Researcher: The target is a Fido domain-containing protein from Campylobacterales: MRYLSLQEVQIMHDDMLDEIGGLKGANPKQIALLDSALTQIQNDDYYPNFIDKLTHLMFACVKFHPSLECNKRTALLIGDAFIMLNHKATPKDFYQRLEDVIVSVASDELSKDELAQILSAMLKGI

The starting design is a 67-residue minibinder: MSDTELRLRLRALAYVAAIMVYRDVEEVIEERGGDESPEEAARRLARRLKAIARTLERQLEHILEQA

In silico complex, binder last:
């Protein structure tokens, strides 16, 4: 299992902010929450499989950032990078199908477990 | 695939490429044994870079087939 570091995730996030014209630098509380998620997924006792790790990482990106537009794109980018870093092919409809799903997660209309079920179905056989 | 989606996927691939190369360089250096010559380490790194190049080509082809 290959994991993204906090520094690598911050670079991806900061580059996305530059593209959409946002201010660089995350709130220290948001950095700490993302760092915690990146560390937690390395514990196989709580996150034993790839879907559990991917779900938690993407959920953390969505729930703990203030800007929905930036958080949506950052979560998709980080998820895509994590899939490819682990020698998997990102599904064709990954970005298209998850855009609305991420909005629902951010608004508490979709649970973390429901996100995991969606990701499991999309990534089935990879 | 929309133009925005394609650009995001290519951006993600570029990040993965940099990460894979950076980590393999560090691993080759850190794993160098006392008996391994610099030439042997360089050949080991070259094999890892060839494997990365093949992986990135497959990912790029996958993305382009979906465009």
């Amino acid at each position: 299992m290959r994991y993204l570091s906090l520094q690598e995730v911050q670079i991806m996030h900061d580059d996305m902010l530059d593209e959409i014209g946002g201010l660089k630098g995350a709130n220290p509380k948001q950095i700490a929450l993302l760092d915690s998620a990146l560390t937690q997924i390395q514990n196989d006792d709580y996150y034993p499989n790839f879907i559990d790790k991917l779900t938690h990482l993407m959920f953390a990106c969505v729930k703990f950032h203030p800007s929905l537009e930036c958080n949506k794109r950052t979560a998709l980018l980080i998820g895509d990078a994590f899939i490819m870093l682990n020698h998997k092919a990102t599904p064709k409809d990954f970005y298209q199908r998850l855009e609305d799903v991420i909005v629902s997660v951010a608004s508490d209309e979709l649970s973390k477990d429901e996100l995991a079920q969606i990701l499991s179905a999309m990534l089935k056989g990879i | 695939m929309s133009d925005t989606e394609l650009r995001l996927r290519l951006r993600a691939l570029a990040y993965v490429a940099a990460i894979m190369v950076y980590r393999d360089v560090e691993e080759v250096i850190e794993e160098r044994g006392g008996d391994e010559s610099p030439e042997e380490a360089a050949r080991r790194l070259a094999r890892r870079l060839k494997a990365i190049a093949r992986t990135l080509e497959r990912q790029l082809e996958h993305i382009l087939e979906q465009a």

How does it sit?

Modeller: Every structure and binding effect here is predicted by computation, not measured. The binder's first helix lies across the target's helices, with Leu13, Val16 and Met20 covering target Ala81, Met84 and Leu85. Its second helix meets the target loop from Lys88 to Lys92.

Researcher: What does isoleucine in place of the binder's Arg9 do?

Modeller: The modelled interface deteriorates sharply. This first-helix arginine hydrogen-bonds to the target's Thr90 backbone and rests against Tyr95. Isoleucine cannot make that bond, but the candidate has no reliable placement, so the cause is uncertain.

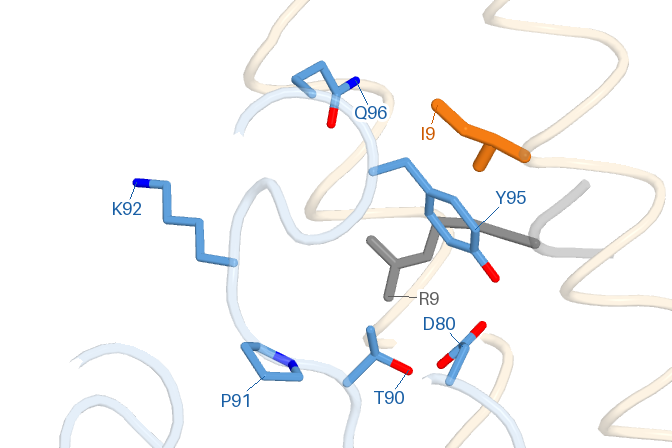
Isoleucine (orange) in place of Arg9 (gray), with target residues including Thr90 and Tyr95 in blue. Dashes in these pictures mark polar contacts in a single prediction; the description keeps to bonds found in a majority of the models.

Researcher: And tyrosine in place of Ile19, further along that helix?

Modeller: It is far inferior by the score. Isoleucine fits against target Glu8, whereas the tyrosine candidate cannot be positioned with confidence. The ring may be too bulky.

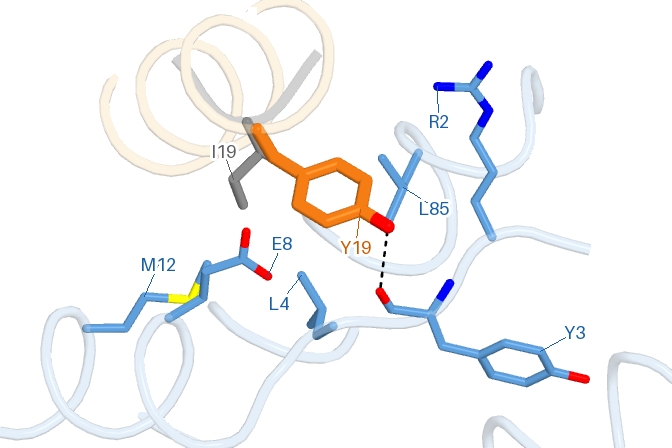
Tyrosine in place of Ile19, with target Leu4, Glu8 and Leu85.

Researcher: What about lysine in place of the binder's Arg11?

Modeller: The modelled interface deteriorates. Arginine pairs with target Glu19 and leans on Leu77. Lysine forms salt bridges with target Asp15 and Glu19 but leaves Leu77, while binder Arg9 changes backbone partners. Those changes may outweigh the extra bridge.

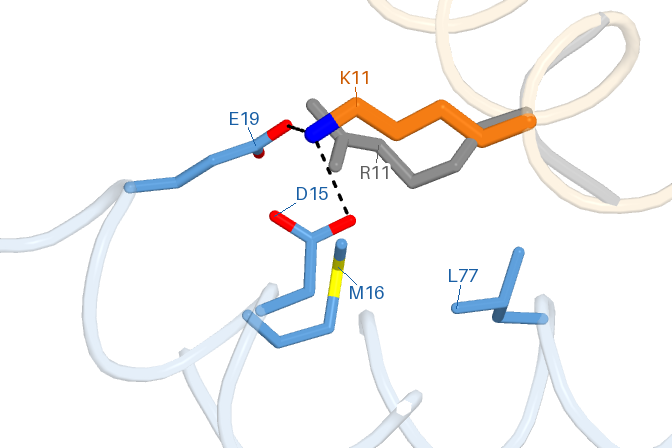
Lysine in place of Arg11, with target Asp15, Glu19 and Leu77.

Researcher: How does tyrosine in place of the binder's Leu8 fare?

Modeller: It is superior by the score and becomes the current lead. This first-helix position keeps target Tyr95 and trades Met16 for Leu77. Binder Glu5 gains a hydrogen bond to the target's Phe94 backbone, though two bonds to target Thr90 disappear. The altered packing may seat the helix better.

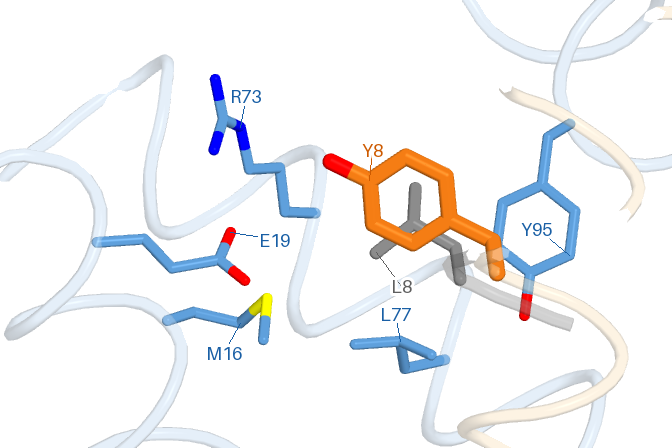
Tyrosine in place of Leu8, with target Met16, Leu77 and Tyr95.

Researcher: Keeping Tyr8, what about tryptophan in place of Glu5, one turn earlier?

Modeller: The modelled interface deteriorates greatly. Despite the like charge of nearby target Asp93, glutamate hydrogen-bonds to the target backbone at Phe94, Tyr95 and Gln96. Tryptophan touches target Leu76, Tyr95, Gln96 and Glu99, which apparently cannot compensate for losing those bonds.

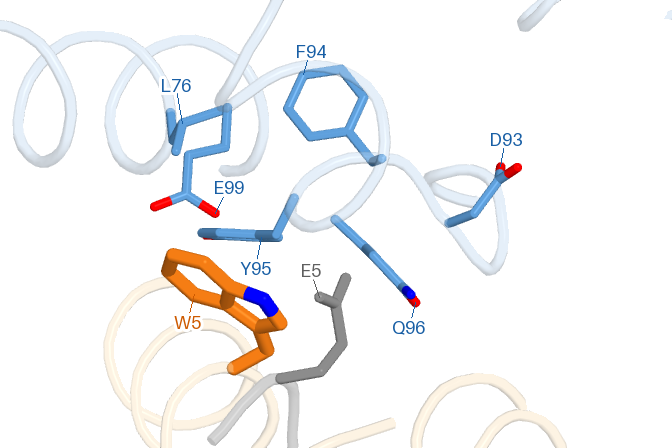
Tryptophan in place of Glu5, with target Phe94, Tyr95 and Gln96.

Researcher: And phenylalanine in place of that same Glu5?

Modeller: This candidate is inferior by the score. Its ring lies against target Tyr95, Gln96 and Glu99, again without backbone bonds. Both aromatic swaps suggest that this site needs a hydrogen-bond acceptor.

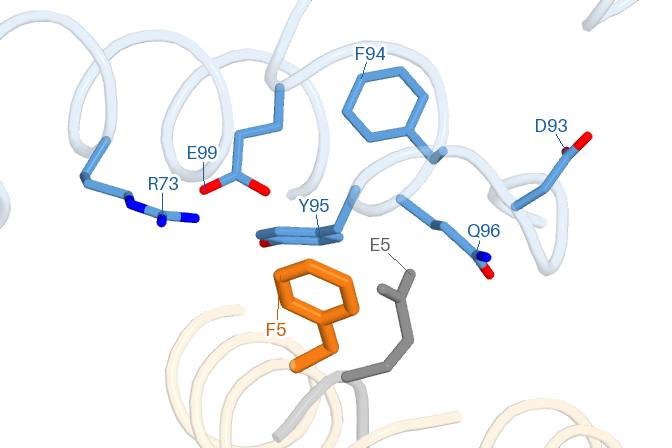
Phenylalanine in place of Glu5, with target Tyr95, Gln96 and Glu99.

Researcher: What happens with glutamine in place of Tyr15, midway along the binder's first helix?

Modeller: It is about level with the current lead. Tyrosine contacts target Met12 and hydrogen-bonds to Asp15. Glutamine bonds to the target backbone at Glu8 and Met12 and touches Ile11. The binder shifts and its Glu5 loses the bond to target Phe94, so gains and losses may cancel. Tyr15 stays.

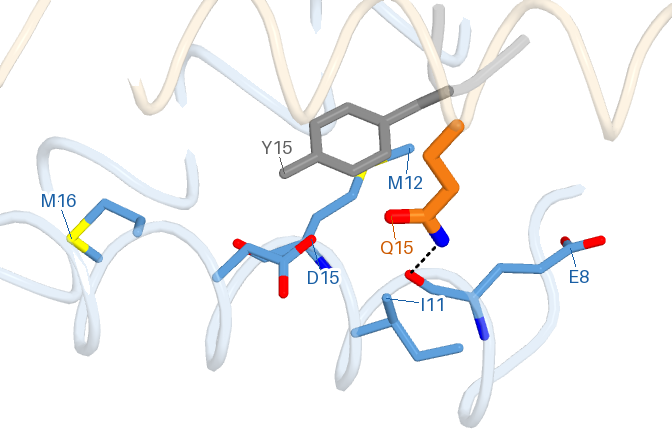
Glutamine in place of Tyr15, with target Glu8, Met12 and Asp15.

Researcher: And glutamine in place of Arg23, on the same helix?

Modeller: The modelled interface improves, making this the current lead. Arginine forms a salt bridge with target Glu8 and bonds to the Tyr3 backbone. Glutamine hydrogen-bonds to both and also to target Arg2. Binder Val16 and Ile19 now reach target Leu85, and binder Met20 reaches Arg2. A neutral amide probably suits that positively charged neighbour better.

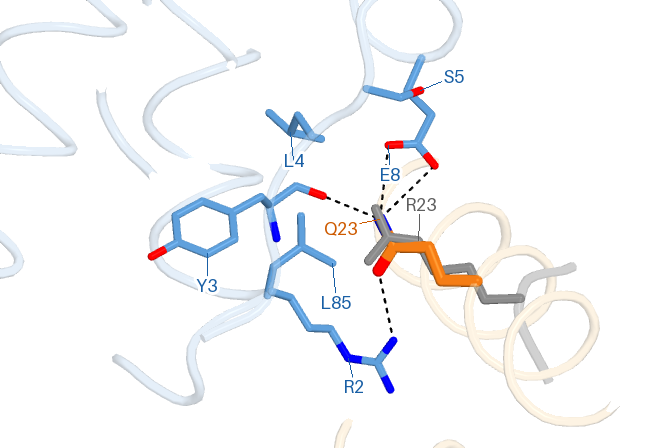
Glutamine in place of Arg23, with target Arg2, Tyr3 and Glu8.

Researcher: With Tyr8 and Gln23 carried forward, what about glutamate in place of Thr55, on the binder's second helix?

Modeller: The score hardly moves. Threonine only grazes target His87, while glutamate rests on it and forms a hydrogen bond. The added contact brings no clear predicted benefit, so Thr55 remains.

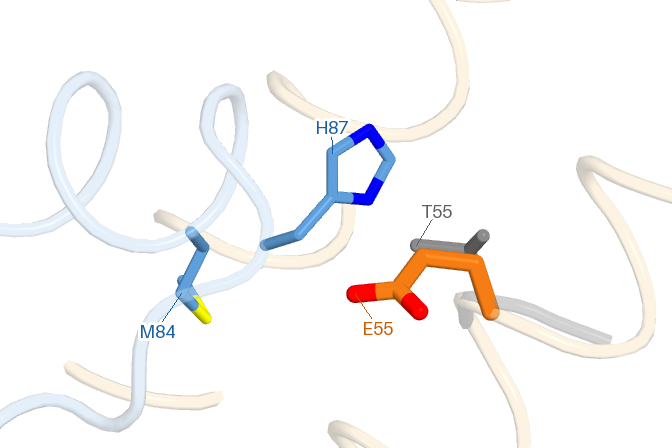
Glutamate in place of Thr55, with target Met84 and His87.

Researcher: How about methionine in place of the binder's Tyr8?

Modeller: It is comparable by the score, and Tyr8 is kept. Both side chains lie against target Leu77 and Tyr95, suggesting that hydrophobic reach matters more here than an aromatic ring.

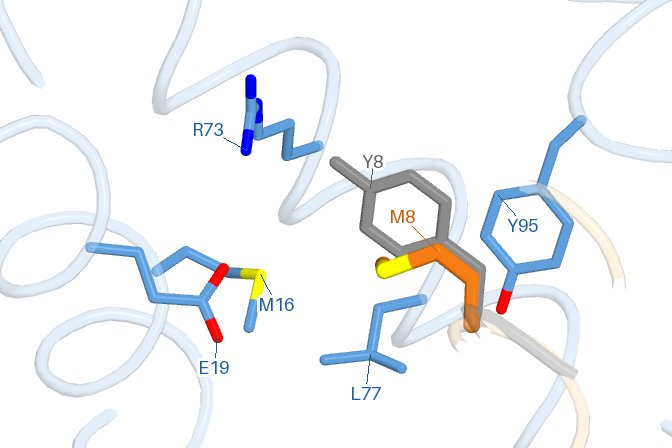
Methionine in place of Tyr8, with target Leu77 and Tyr95.

Researcher: What does lysine in place of Arg11 do in the current lead?

Modeller: The modelled interface holds steady, and Arg11 stays. The salt bridge moves from target Glu19 to Asp15, but this time lysine retains Leu77, while binder Arg7 and Tyr8 pick up target Glu19. That may explain why a previously costly swap is now tolerated.

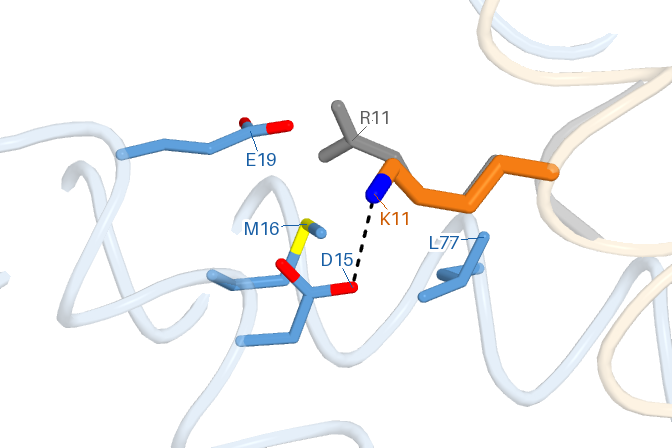
Lysine in place of Arg11, with target Asp15, Met16, Glu19 and Leu77.

Researcher: And lysine in place of the binder's Gln23?

Modeller: By the score, it is far inferior. Lysine keeps the bond to the target's Tyr3 backbone and pairs with Glu8, but both it and binder Met20 lose contact with target Arg2. As with arginine here, charge repulsion is a plausible cause.

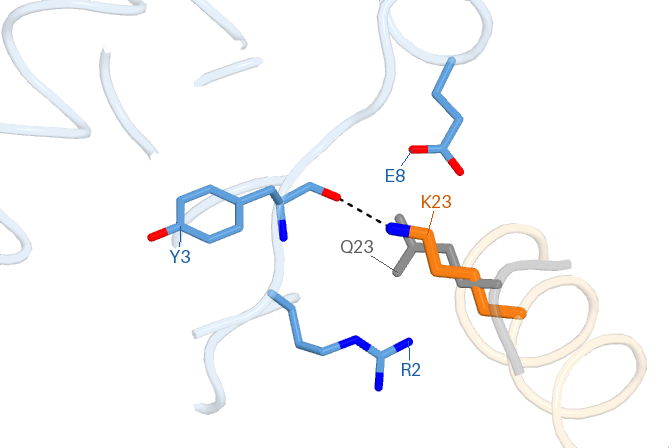
Lysine in place of Gln23, with target Arg2, Tyr3 and Glu8.

Researcher: What about arginine in place of Thr4, near the binder's start?

Modeller: It roughly ties with the current lead and is not kept. Threonine has no lasting target contact. Arginine forms a salt bridge with target Glu99 but approaches Lys72 and Arg73, so attraction and repulsion may balance.

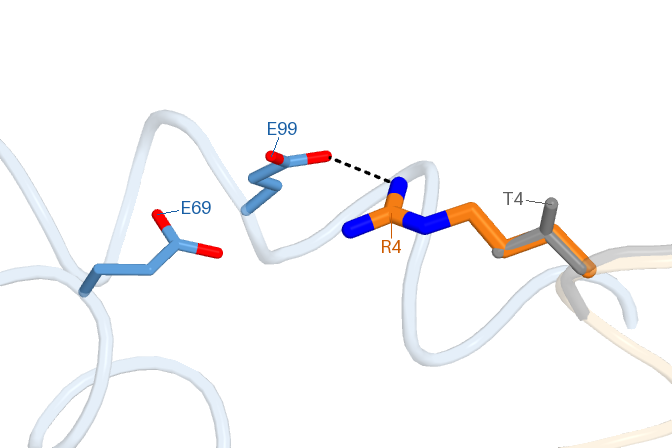
Arginine in place of Thr4, with target Glu69 and Glu99.

Researcher: And threonine in place of the binder's Val25?

Modeller: The modelled interface is essentially unchanged. Neither side chain consistently reaches the target from this first-helix position, which probably explains it. Val25 stays.

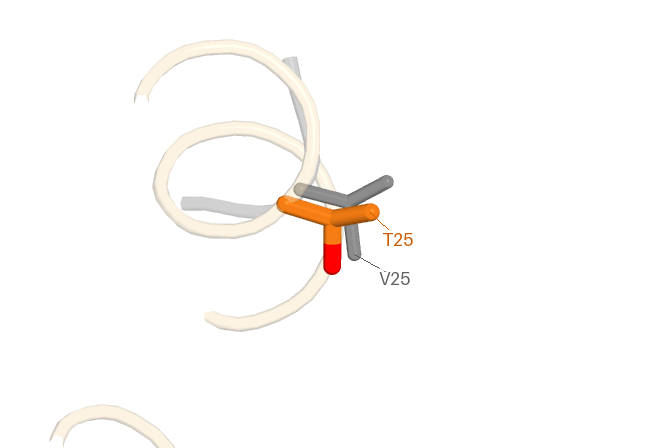
Threonine in place of Val25, with no target residue close enough to draw.

Researcher: How does asparagine in place of His62, on the binder's second helix, compare?

Modeller: It is about equal by the score, so His62 remains. Histidine sits against target Ala89, which asparagine merely brushes, while binder Thr55 settles onto target His87. The lost contact seems minor or compensated.

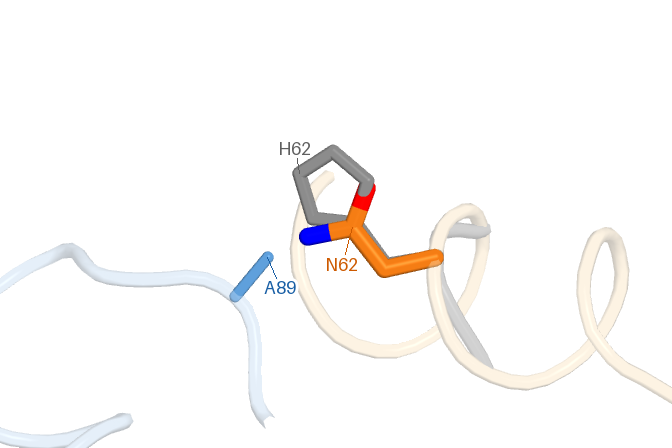
Asparagine in place of His62, with target Ala89.

Researcher: What about glycine in place of the binder's Met20?

Modeller: The modelled interface deteriorates severely. Methionine covers target Arg2 and Leu85. Glycine leaves Leu85 and scarcely reaches Arg2, and binder Gln23 loses its bond to target Glu8. Lost packing is a likely cause, and glycine may also loosen the first helix.

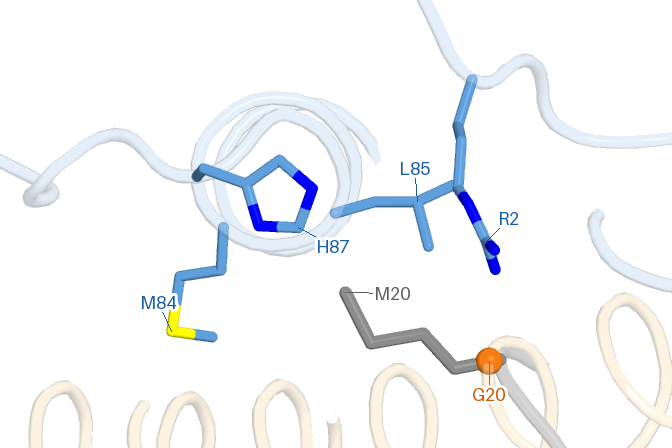
Glycine in place of Met20, with target Arg2 and Leu85.

Researcher: Which design is best overall?

Modeller: The one with tyrosine in place of Leu8 and glutamine in place of Arg23. It is far superior to the start by the score, with a confidently predicted interface. Its sequence is: MSDTELRYRLRALAYVAAIMVYQDVEEVIEERGGDESPEEAARRLARRLKAIARTLERQLEHILEQA

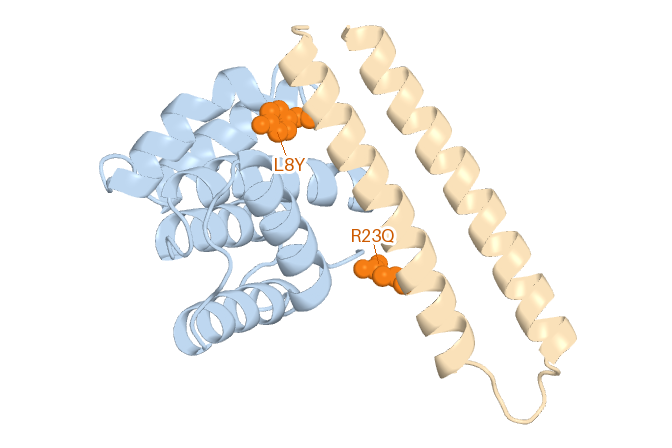
The final complex, with the target pale blue, the binder pale orange, and the changed side chains, Tyr8 and Gln23, as orange spheres.

Researcher: So what does this target want from a binder?

Modeller: The predictions favor a first helix with hydrophobic packing between polar anchors. At one end, binder Glu5 accepts hydrogen bonds from the target backbone at Phe94 to Gln96. At the other, neutral Gln23 bonds to target Arg2, Tyr3 and Glu8.

Between them, the predictions favor tyrosine or methionine at binder position 8, against target Leu77 and Tyr95, with binder Ile19 and Met20 against target Leu85. They also favor keeping binder Arg9, which pairs with target Asp80 in the final design. Binder positions 4, 15, 25, 55 and 62 each tolerate the one swap tried, while tolerance of lysine at 11 depends on the surrounding design.

The swaps to avoid, by these predictions, are aromatic rings at binder position 5, isoleucine at 9, tyrosine at 19, glycine at 20 and a positive charge at 23.